Student: The target is a type II toxin-antitoxin system RelE/ParE family toxin from Endozoicomonas.

Target sequence: MGSVMSANYTVRQKAQEDVASIWLYTAGQWGEEQADRYLKKIRDKFEWLADNPRAGQRRKDIDPDIYGTPVGIHLILYDVIDEQPDIIAVIHQSSDVKNWLKAR

Starting minibinder: MKSKEEELIELIAQAYVELKDIIGFSEKETDKVLEKVLKQKAKEMGYDGDKDEVLKKAKELYKEWQQ

Backbone model:
Amino acid sequence: MGSVMSANYTVRQKAQEDVASIWLYTAGQWGEEQADRYLKKIRDKFEWLADNPRAGQRRKDIDPDIYGTPVGIHLILYDVIDEQPDIIAVIHQSSDVKNWLKAR
Amino acid sequence: MKSKEEELIELIAQAYVELKDIIGFSEKETDKVLEKVLKQKAKEMGYDGDKDEVLKKAKELYKEWQQ
């Protein structure tokens, strides 16, 4: 098994922190087994994006080069660098994206 | 009944499994992420002890689990 950095996508520090926070929150609310399954769902979506980098929704309201795609109750924000997705953040879908941009 | 320190050590050790072994982040990425997230979790739990020591012990526990 390779690292996340050895796959056909990259994950920025902010997105790595988001993933860790999601696991901790989910484990506290519904137990570790459900948190593990949810985290694997997120990883599977990252791998799917590596095969389909431009399949997400263009988010020109954020930046001309940013895409969004849902996973569970979260939204993956990414751009495409050298034909590979670069995962910028994983934010809760109920989060106001404009507030996220201000807090960047 | 576990202390806040013991609870944090075990939780962070479990998070090492998830980030490093399941998701596949490198050890350095995992260390950096968990150092930051531990600070937030400790504040949430009201833990005011030595977080660097908690992280060190969590890594030791994680390594023991690998054996």
């Amino acid at each position: 098994m390779g690292s996340v950095m050895s796959a056909n996508y990259t994950v920025r520090q902010k997105a790595q922190e988001d993933v860790a926070s999601i696991w901790l929150y989910t484990a506290g609310q519904w137990g570790e087994e459900q948190a593990d399954r949810y985290l694997k769902k997120i990883r599977d979506k990252f791998e799917w994006l590596a095969d389909n980098p431009r399949a997400g929704q263009r988010r020109k309201d954020i930046d001309p080069d940013i895409y969004g795609t849902p996973v569970g109750i979260h939204l993956i924000l990414y751009d495409v660098i050298d034909e590979q997705p670069d995962i910028i953040a994983v934010i809760h879908q109920s989060s106001d994206v404009k507030n996220w941009l201000k807090a960047r | 009944m576990k202390s806040k320190e013991e609870e944090l050590i075990e939780l962070i050790a479990q998070a090492y499994v998830e980030l490093k072994d399941i998701i596949g982040f490198s050890e350095k990425e995992t260390d950096k992420v968990l150092e930051k997230v531990l600070k937030q979790k400790a504040k949430e739990m009201g833990y005011d002890g030595d977080k660097d020591e908690v992280l060190k012990k969590a890594k030791e526990l994680y390594k023991e689990w690998q054996q």

Tutor: All structures and binding effects here are computed, and would need experiments to confirm them.

Student: The first round combines A15S, E18D and F25Y. The binder's Ala15 and Glu18 rest on target Trp23, with Glu18 near the like-charged target Asp36, while its loop residue Phe25 touches target Val4 and Gln16. What happens?

Tutor: Computed binding goes down, so the starting design remains the incumbent. The variant has no reliable placement on the target, and no single substitution can be blamed.

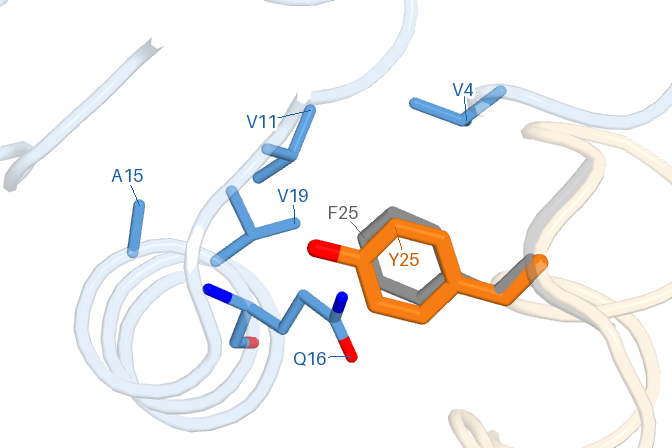
F25Y overlaid on the earlier pose near target Val4, Val11 and Gln16, with the old side chain gray, the new one orange and target residues blue. The close-ups each come from a single predicted structure, whose polar contacts are dashed; the text counts only contacts that most of the models share.

Student: What about F25L, E29R and Q40N? Beyond the Phe25 loop, in the binder's second helix, Glu29 hydrogen-bonds to target Gln16 and Gln40 grazes target Ser21.

Tutor: The trio is predicted to diminish binding. A smaller loop side chain or the charge reversal could be responsible, but the pose is too uncertain to tell.

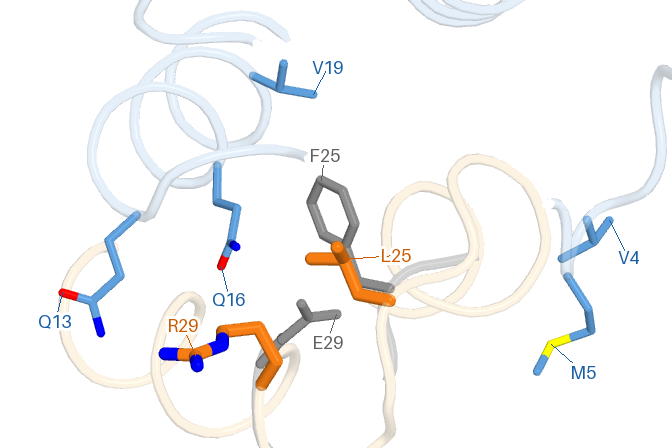
E29R and F25L near target Val4, Gln13 and Gln16.

Student: Round three is K36R alone. Binder Lys36 forms a salt bridge with target Glu17.

Tutor: Computed binding drops, and no dependable pose emerges. Arginine keeps the positive charge, so the side chain's size or shape may matter here.

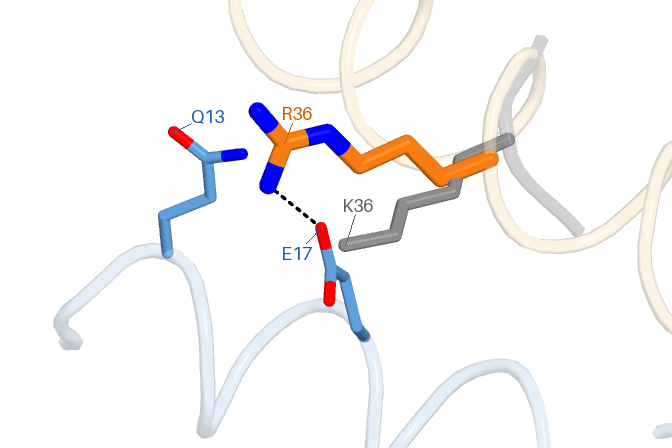
K36R beside target Gln13 and Glu17.

Student: And F25W, E29D and K36E, which alter the loop's packing, the hydrogen-bond partner of target Gln16 and that same bridging lysine?

Tutor: They lower predicted binding. Glu36 might repel target Glu17, but that is conjecture, given three simultaneous changes and an unsettled structure.

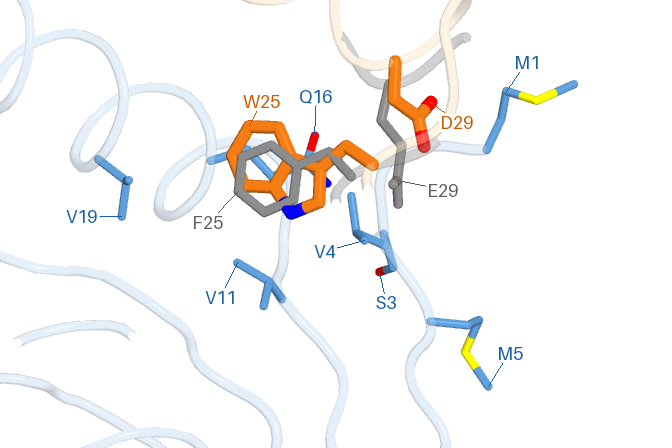
F25W and E29D near target Val4, Val11 and Gln16.

Student: Next is Q40L, at the binder glutamine that only brushes target Ser21.

Tutor: Binding is predicted to fall. So faint a contact doesn't explain the loss, and the leucine's position is uncertain.

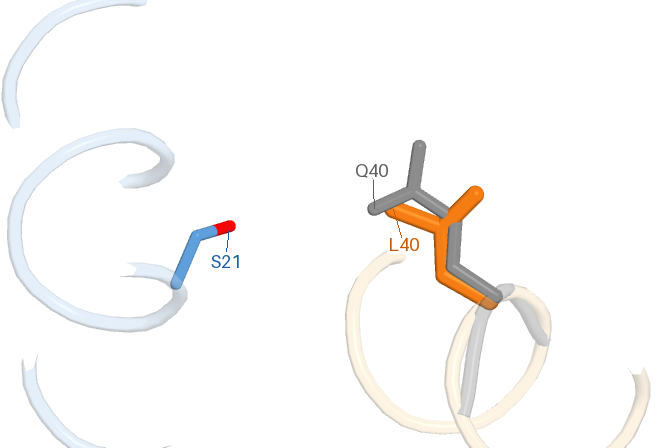
Q40L overlaid on the earlier pose beside target Ser21.

Student: How does E29K fare, replacing the glutamate that packs against and hydrogen-bonds to target Gln16?

Tutor: Computed binding goes down, with no trustworthy pose. Lysine's side chain cannot accept a hydrogen bond, and both variants with a positive charge here lose ground, suggesting that such a charge is unwelcome.

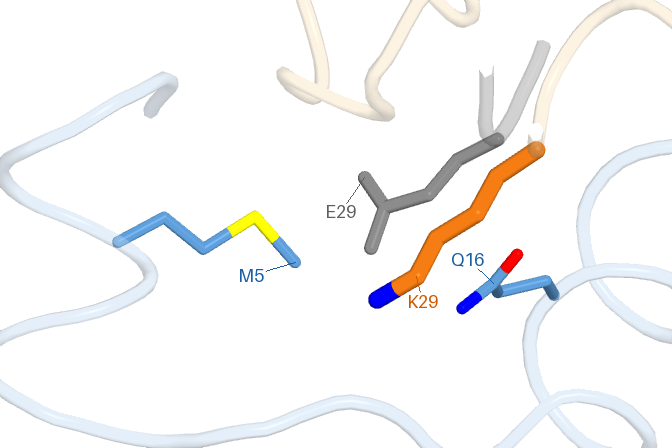
E29K near target Met5 and Gln16.

Student: Round seven brings L19F, K32S and V37H. Binder Leu19 touches target Ala20, Lys32 touches target Gln13, and Val37 lies against target Ala20 and Leu24.

Tutor: Together they diminish predicted binding. Two rings might crowd the close approach to target Ala20, though there is no firm structure to confirm it.

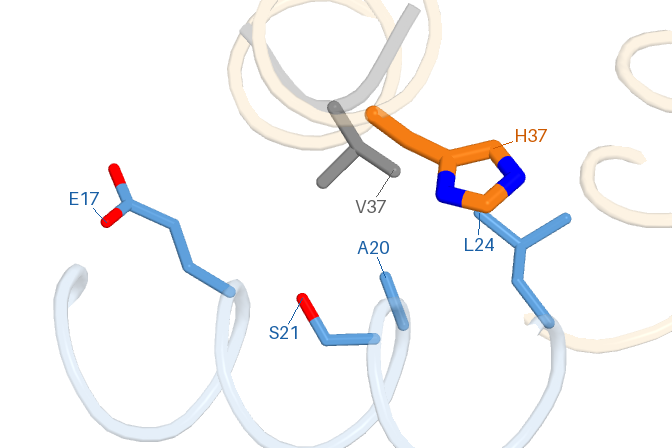
V37H overlaid on the earlier pose near target Ala20, Ser21 and Leu24.

Student: What of Q14R, I23L and F25Y? Binder Gln14 meets target Trp23, Ile23 meets target Leu39 and Arg43, and Phe25 still meets target Val4 and Gln16.

Tutor: Computed binding declines, and the new contacts are unclear. Every Phe25 replacement so far accompanies a loss, but always alongside other changes.

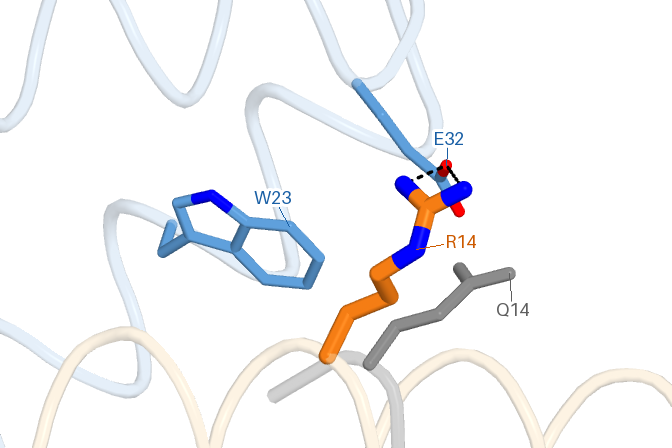
Q14R near target Trp23 and Glu32.

Student: Round nine groups Q14R with A15I and E29Q. The first two positions face target Trp23, and the third holds the hydrogen bond to target Gln16.

Tutor: Predicted binding is about level, so the starting design stays. Arg14 gains salt bridges to target Glu32 and Asp36, and Ile15 reaches target Leu24. Gln29 still touches Gln16 but loses the hydrogen bond. Gains and losses may cancel.

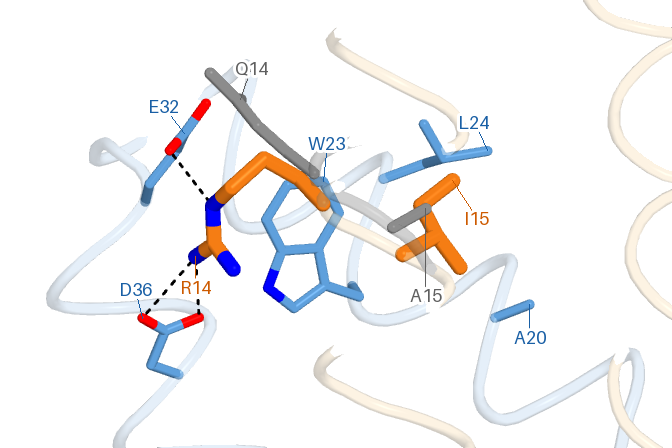
Q14R and A15I among target Trp23, Leu24, Glu32 and Asp36.

Student: Then comes V37A, shortening the second-helix valine that sits against target Ala20 and Leu24.

Tutor: Computed binding goes up, and this becomes the incumbent. Ala37 only skims target Leu24, so added contact at this position is not the explanation. A smaller side chain may let the helices settle together, which would also fit the loss with the variant carrying His37.

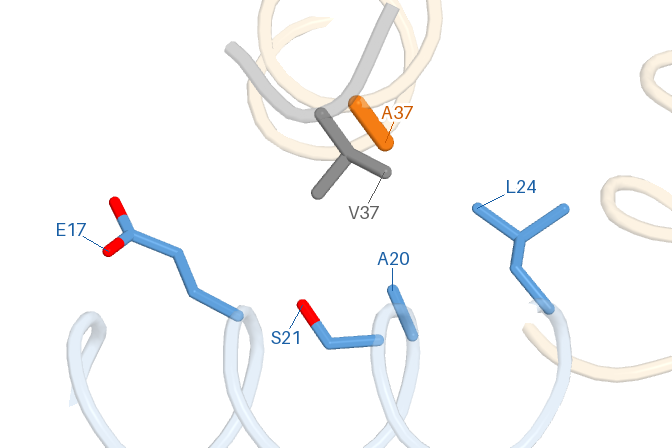
V37A facing target Glu17, Ala20, Ser21 and Leu24.

Student: On that background, what does E18R do? Glu18, in the binder's first helix, now lies against target Trp23, Asp36 and Leu39.

Tutor: It is predicted to boost binding greatly, and joins V37A in the incumbent. Arg18 keeps that packing and forms salt bridges with target Glu32 and Asp36, although binder Glu29 loses a hydrogen bond to the backbone of target Val4. The likely reason for the gain is that repulsion between neighboring acids becomes attraction, while arginine's long side chain still covers the tryptophan.

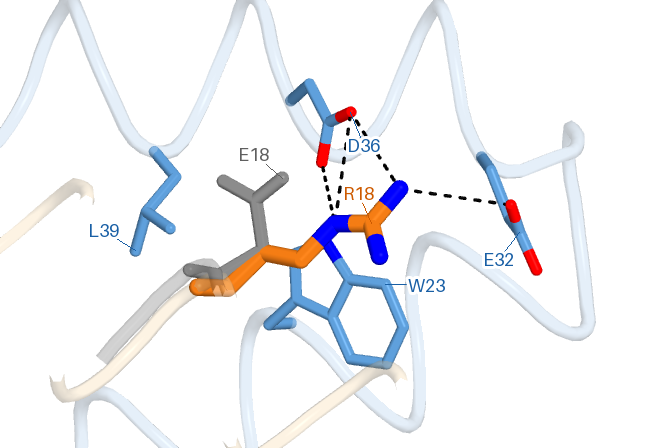
E18R among target Trp23, Glu32, Asp36 and Leu39.

Student: Round twelve takes A15I by itself, enlarging the alanine that rests on target Trp23.

Tutor: Computed binding falls sharply. Ile15 adds contact with target Leu24 and the backbone of binder Ile22 hydrogen-bonds to target Arg43, but binder Glu29 loses its hydrogen bond to target Gln16. The branched side chain may shift the whole binder. Since it is part of round nine's neutral combination, its cost may depend on its neighbors.

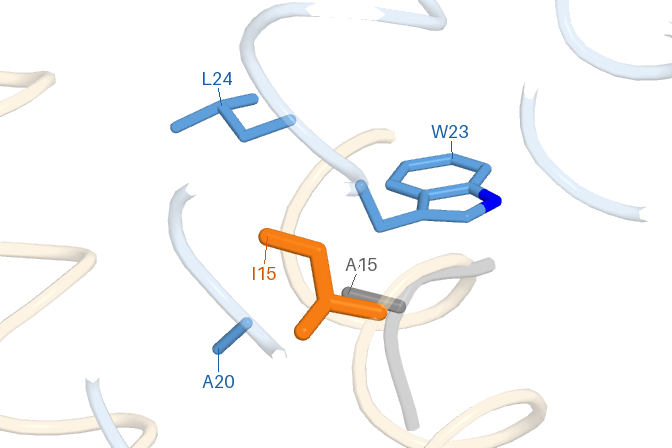
A15I beside target Ala20, Trp23 and Leu24.

Student: And E44N? Glu44, in the binder's second helix, has no lasting contact with the target.

Tutor: Predicted binding is essentially unchanged, and the incumbent keeps Glu44. Asn44 also stays clear of the target, which probably explains the indifference.

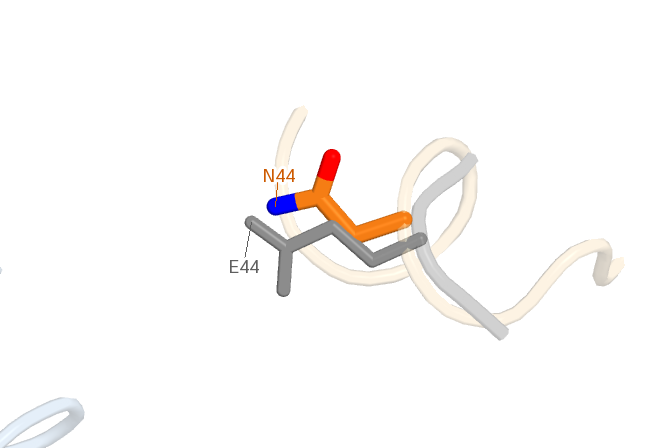
E44N, with no target residue close enough to draw.

Student: Next are R18Q, I23T and K32Q. Binder Arg18 bridges to the two target acids, Ile23 touches target Val19, Leu39 and Arg43, and Lys32 touches target Gln13.

Tutor: This set is predicted to diminish binding severely, leaving no credible pose. Neutral glutamine cannot keep Arg18's salt bridges, and threonine brings a hydroxyl to a largely nonpolar patch. Both could hurt, but their shares, and that of Gln32, are unknown.

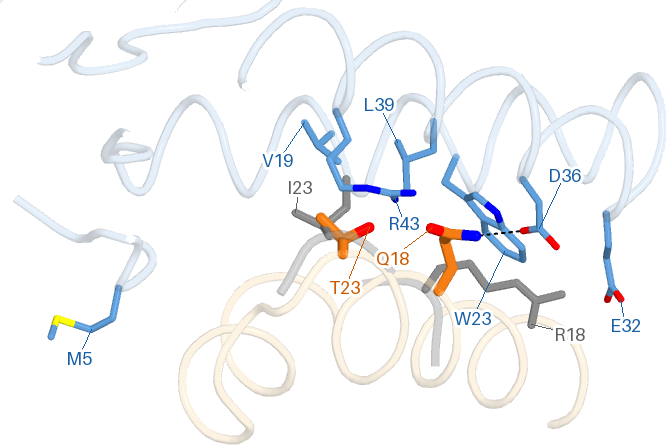
R18Q and I23T near target Val19, Glu32, Asp36 and Leu39.

Student: What about G24A? This glycine in the binder's loop makes only glancing contact with target Val4 and Met5.

Tutor: Computed binding goes down. Ala24 has no persistent target partner, so contacts say little. Glycine allows backbone angles that alanine disfavors, and the turn between the helices may need them.

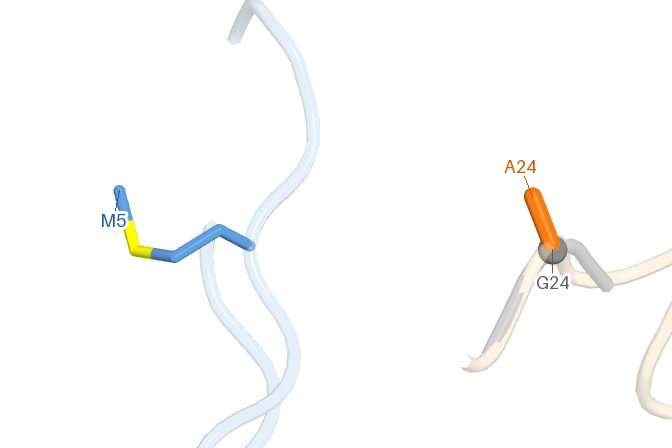
G24A near target Met5.

Student: Round sixteen combines K20V, I23M and V33A. Binder Lys20 has no regular target partner, Ile23 sits on target Val19, Leu39 and Arg43, and Val33 lies against target Gln16 and Glu17.

Tutor: Computed binding rises substantially, and all three enter the incumbent. Met23 keeps isoleucine's partners and reaches target Phe46, Ala33 keeps valine's, and Val20 stays off the interface. Binder Ile12 and Ala15 now touch target Leu24, and Ile22 touches target Asp36, while Lys36 loses its salt bridge to target Glu17. Flexible methionine may fill the nonpolar patch better as alanine permits a closer fit, but no substitution can take the credit alone.

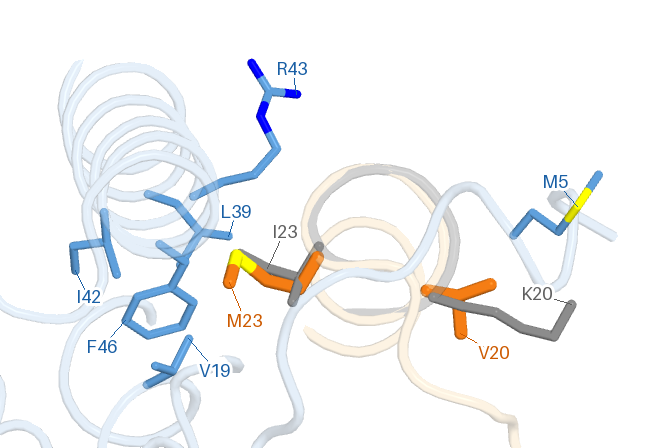
I23M and K20V, with target Val19, Leu39, Arg43 and Phe46.

Student: How about F25D? In the incumbent, the loop's Phe25 nestles against target Val11 and Gln16.

Tutor: Predicted binding drops steeply, so the incumbent stands. Asp25 makes no stable target contact. Binder Arg18 and Ile22 lose some packing, and gains elsewhere, including the restored Lys36 salt bridge, fail to compensate. A short, charged side chain probably cannot replace the ring as a nonpolar anchor.

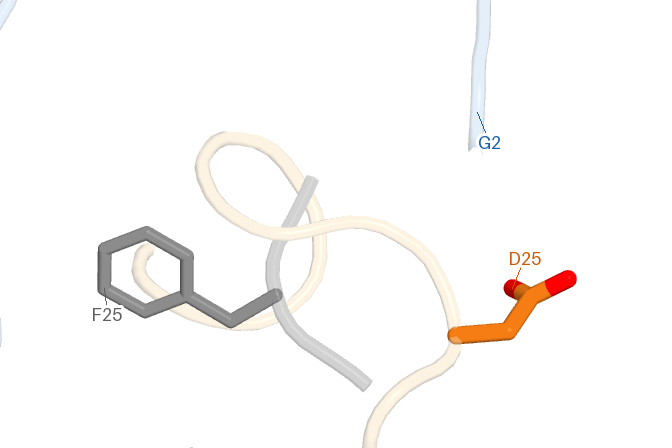
F25D near target Gly2, with the old binder overlaid on the new pose.

Student: Which design is best overall?

Tutor: The one from round sixteen, carrying E18R, K20V, I23M, V33A and V37A. Its computed binding is far above the starting design's, and its interface is modelled with confidence.

Final sequence: MKSKEEELIELIAQAYVRLVDIMGFSEKETDKALEKALKQKAKEMGYDGDKDEVLKKAKELYKEWQQ

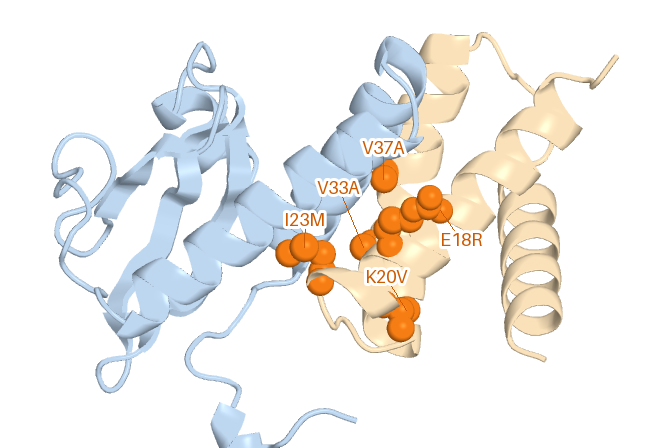
The final complex, with the target pale blue, the binder pale orange and side chains that differ from the start as orange spheres.

Student: So what does this target want from a binder?

Tutor: The predictions favor arginine at binder position 18, lying over target Trp23 and pairing with target Glu32 and Asp36. They also favor nonpolar cover: binder Leu11, Ile12 and Ala15 around target Trp23 and Leu24, Ile22 and Met23 around target Leu39, and Phe25 against target Val11 and Gln16. Small side chains suit binder positions 15, 37 and perhaps 33, although the support for Ala33 and Met23 comes only from a combined change.

They also favor keeping the binder's Gly24, Lys36 and Gln40, along with Glu29 as a hydrogen-bond partner for target Gln16. They argue against an acid at binder position 18 or 25, a positive charge at 29, and extra bulk where the binder's helices pass closest to the target.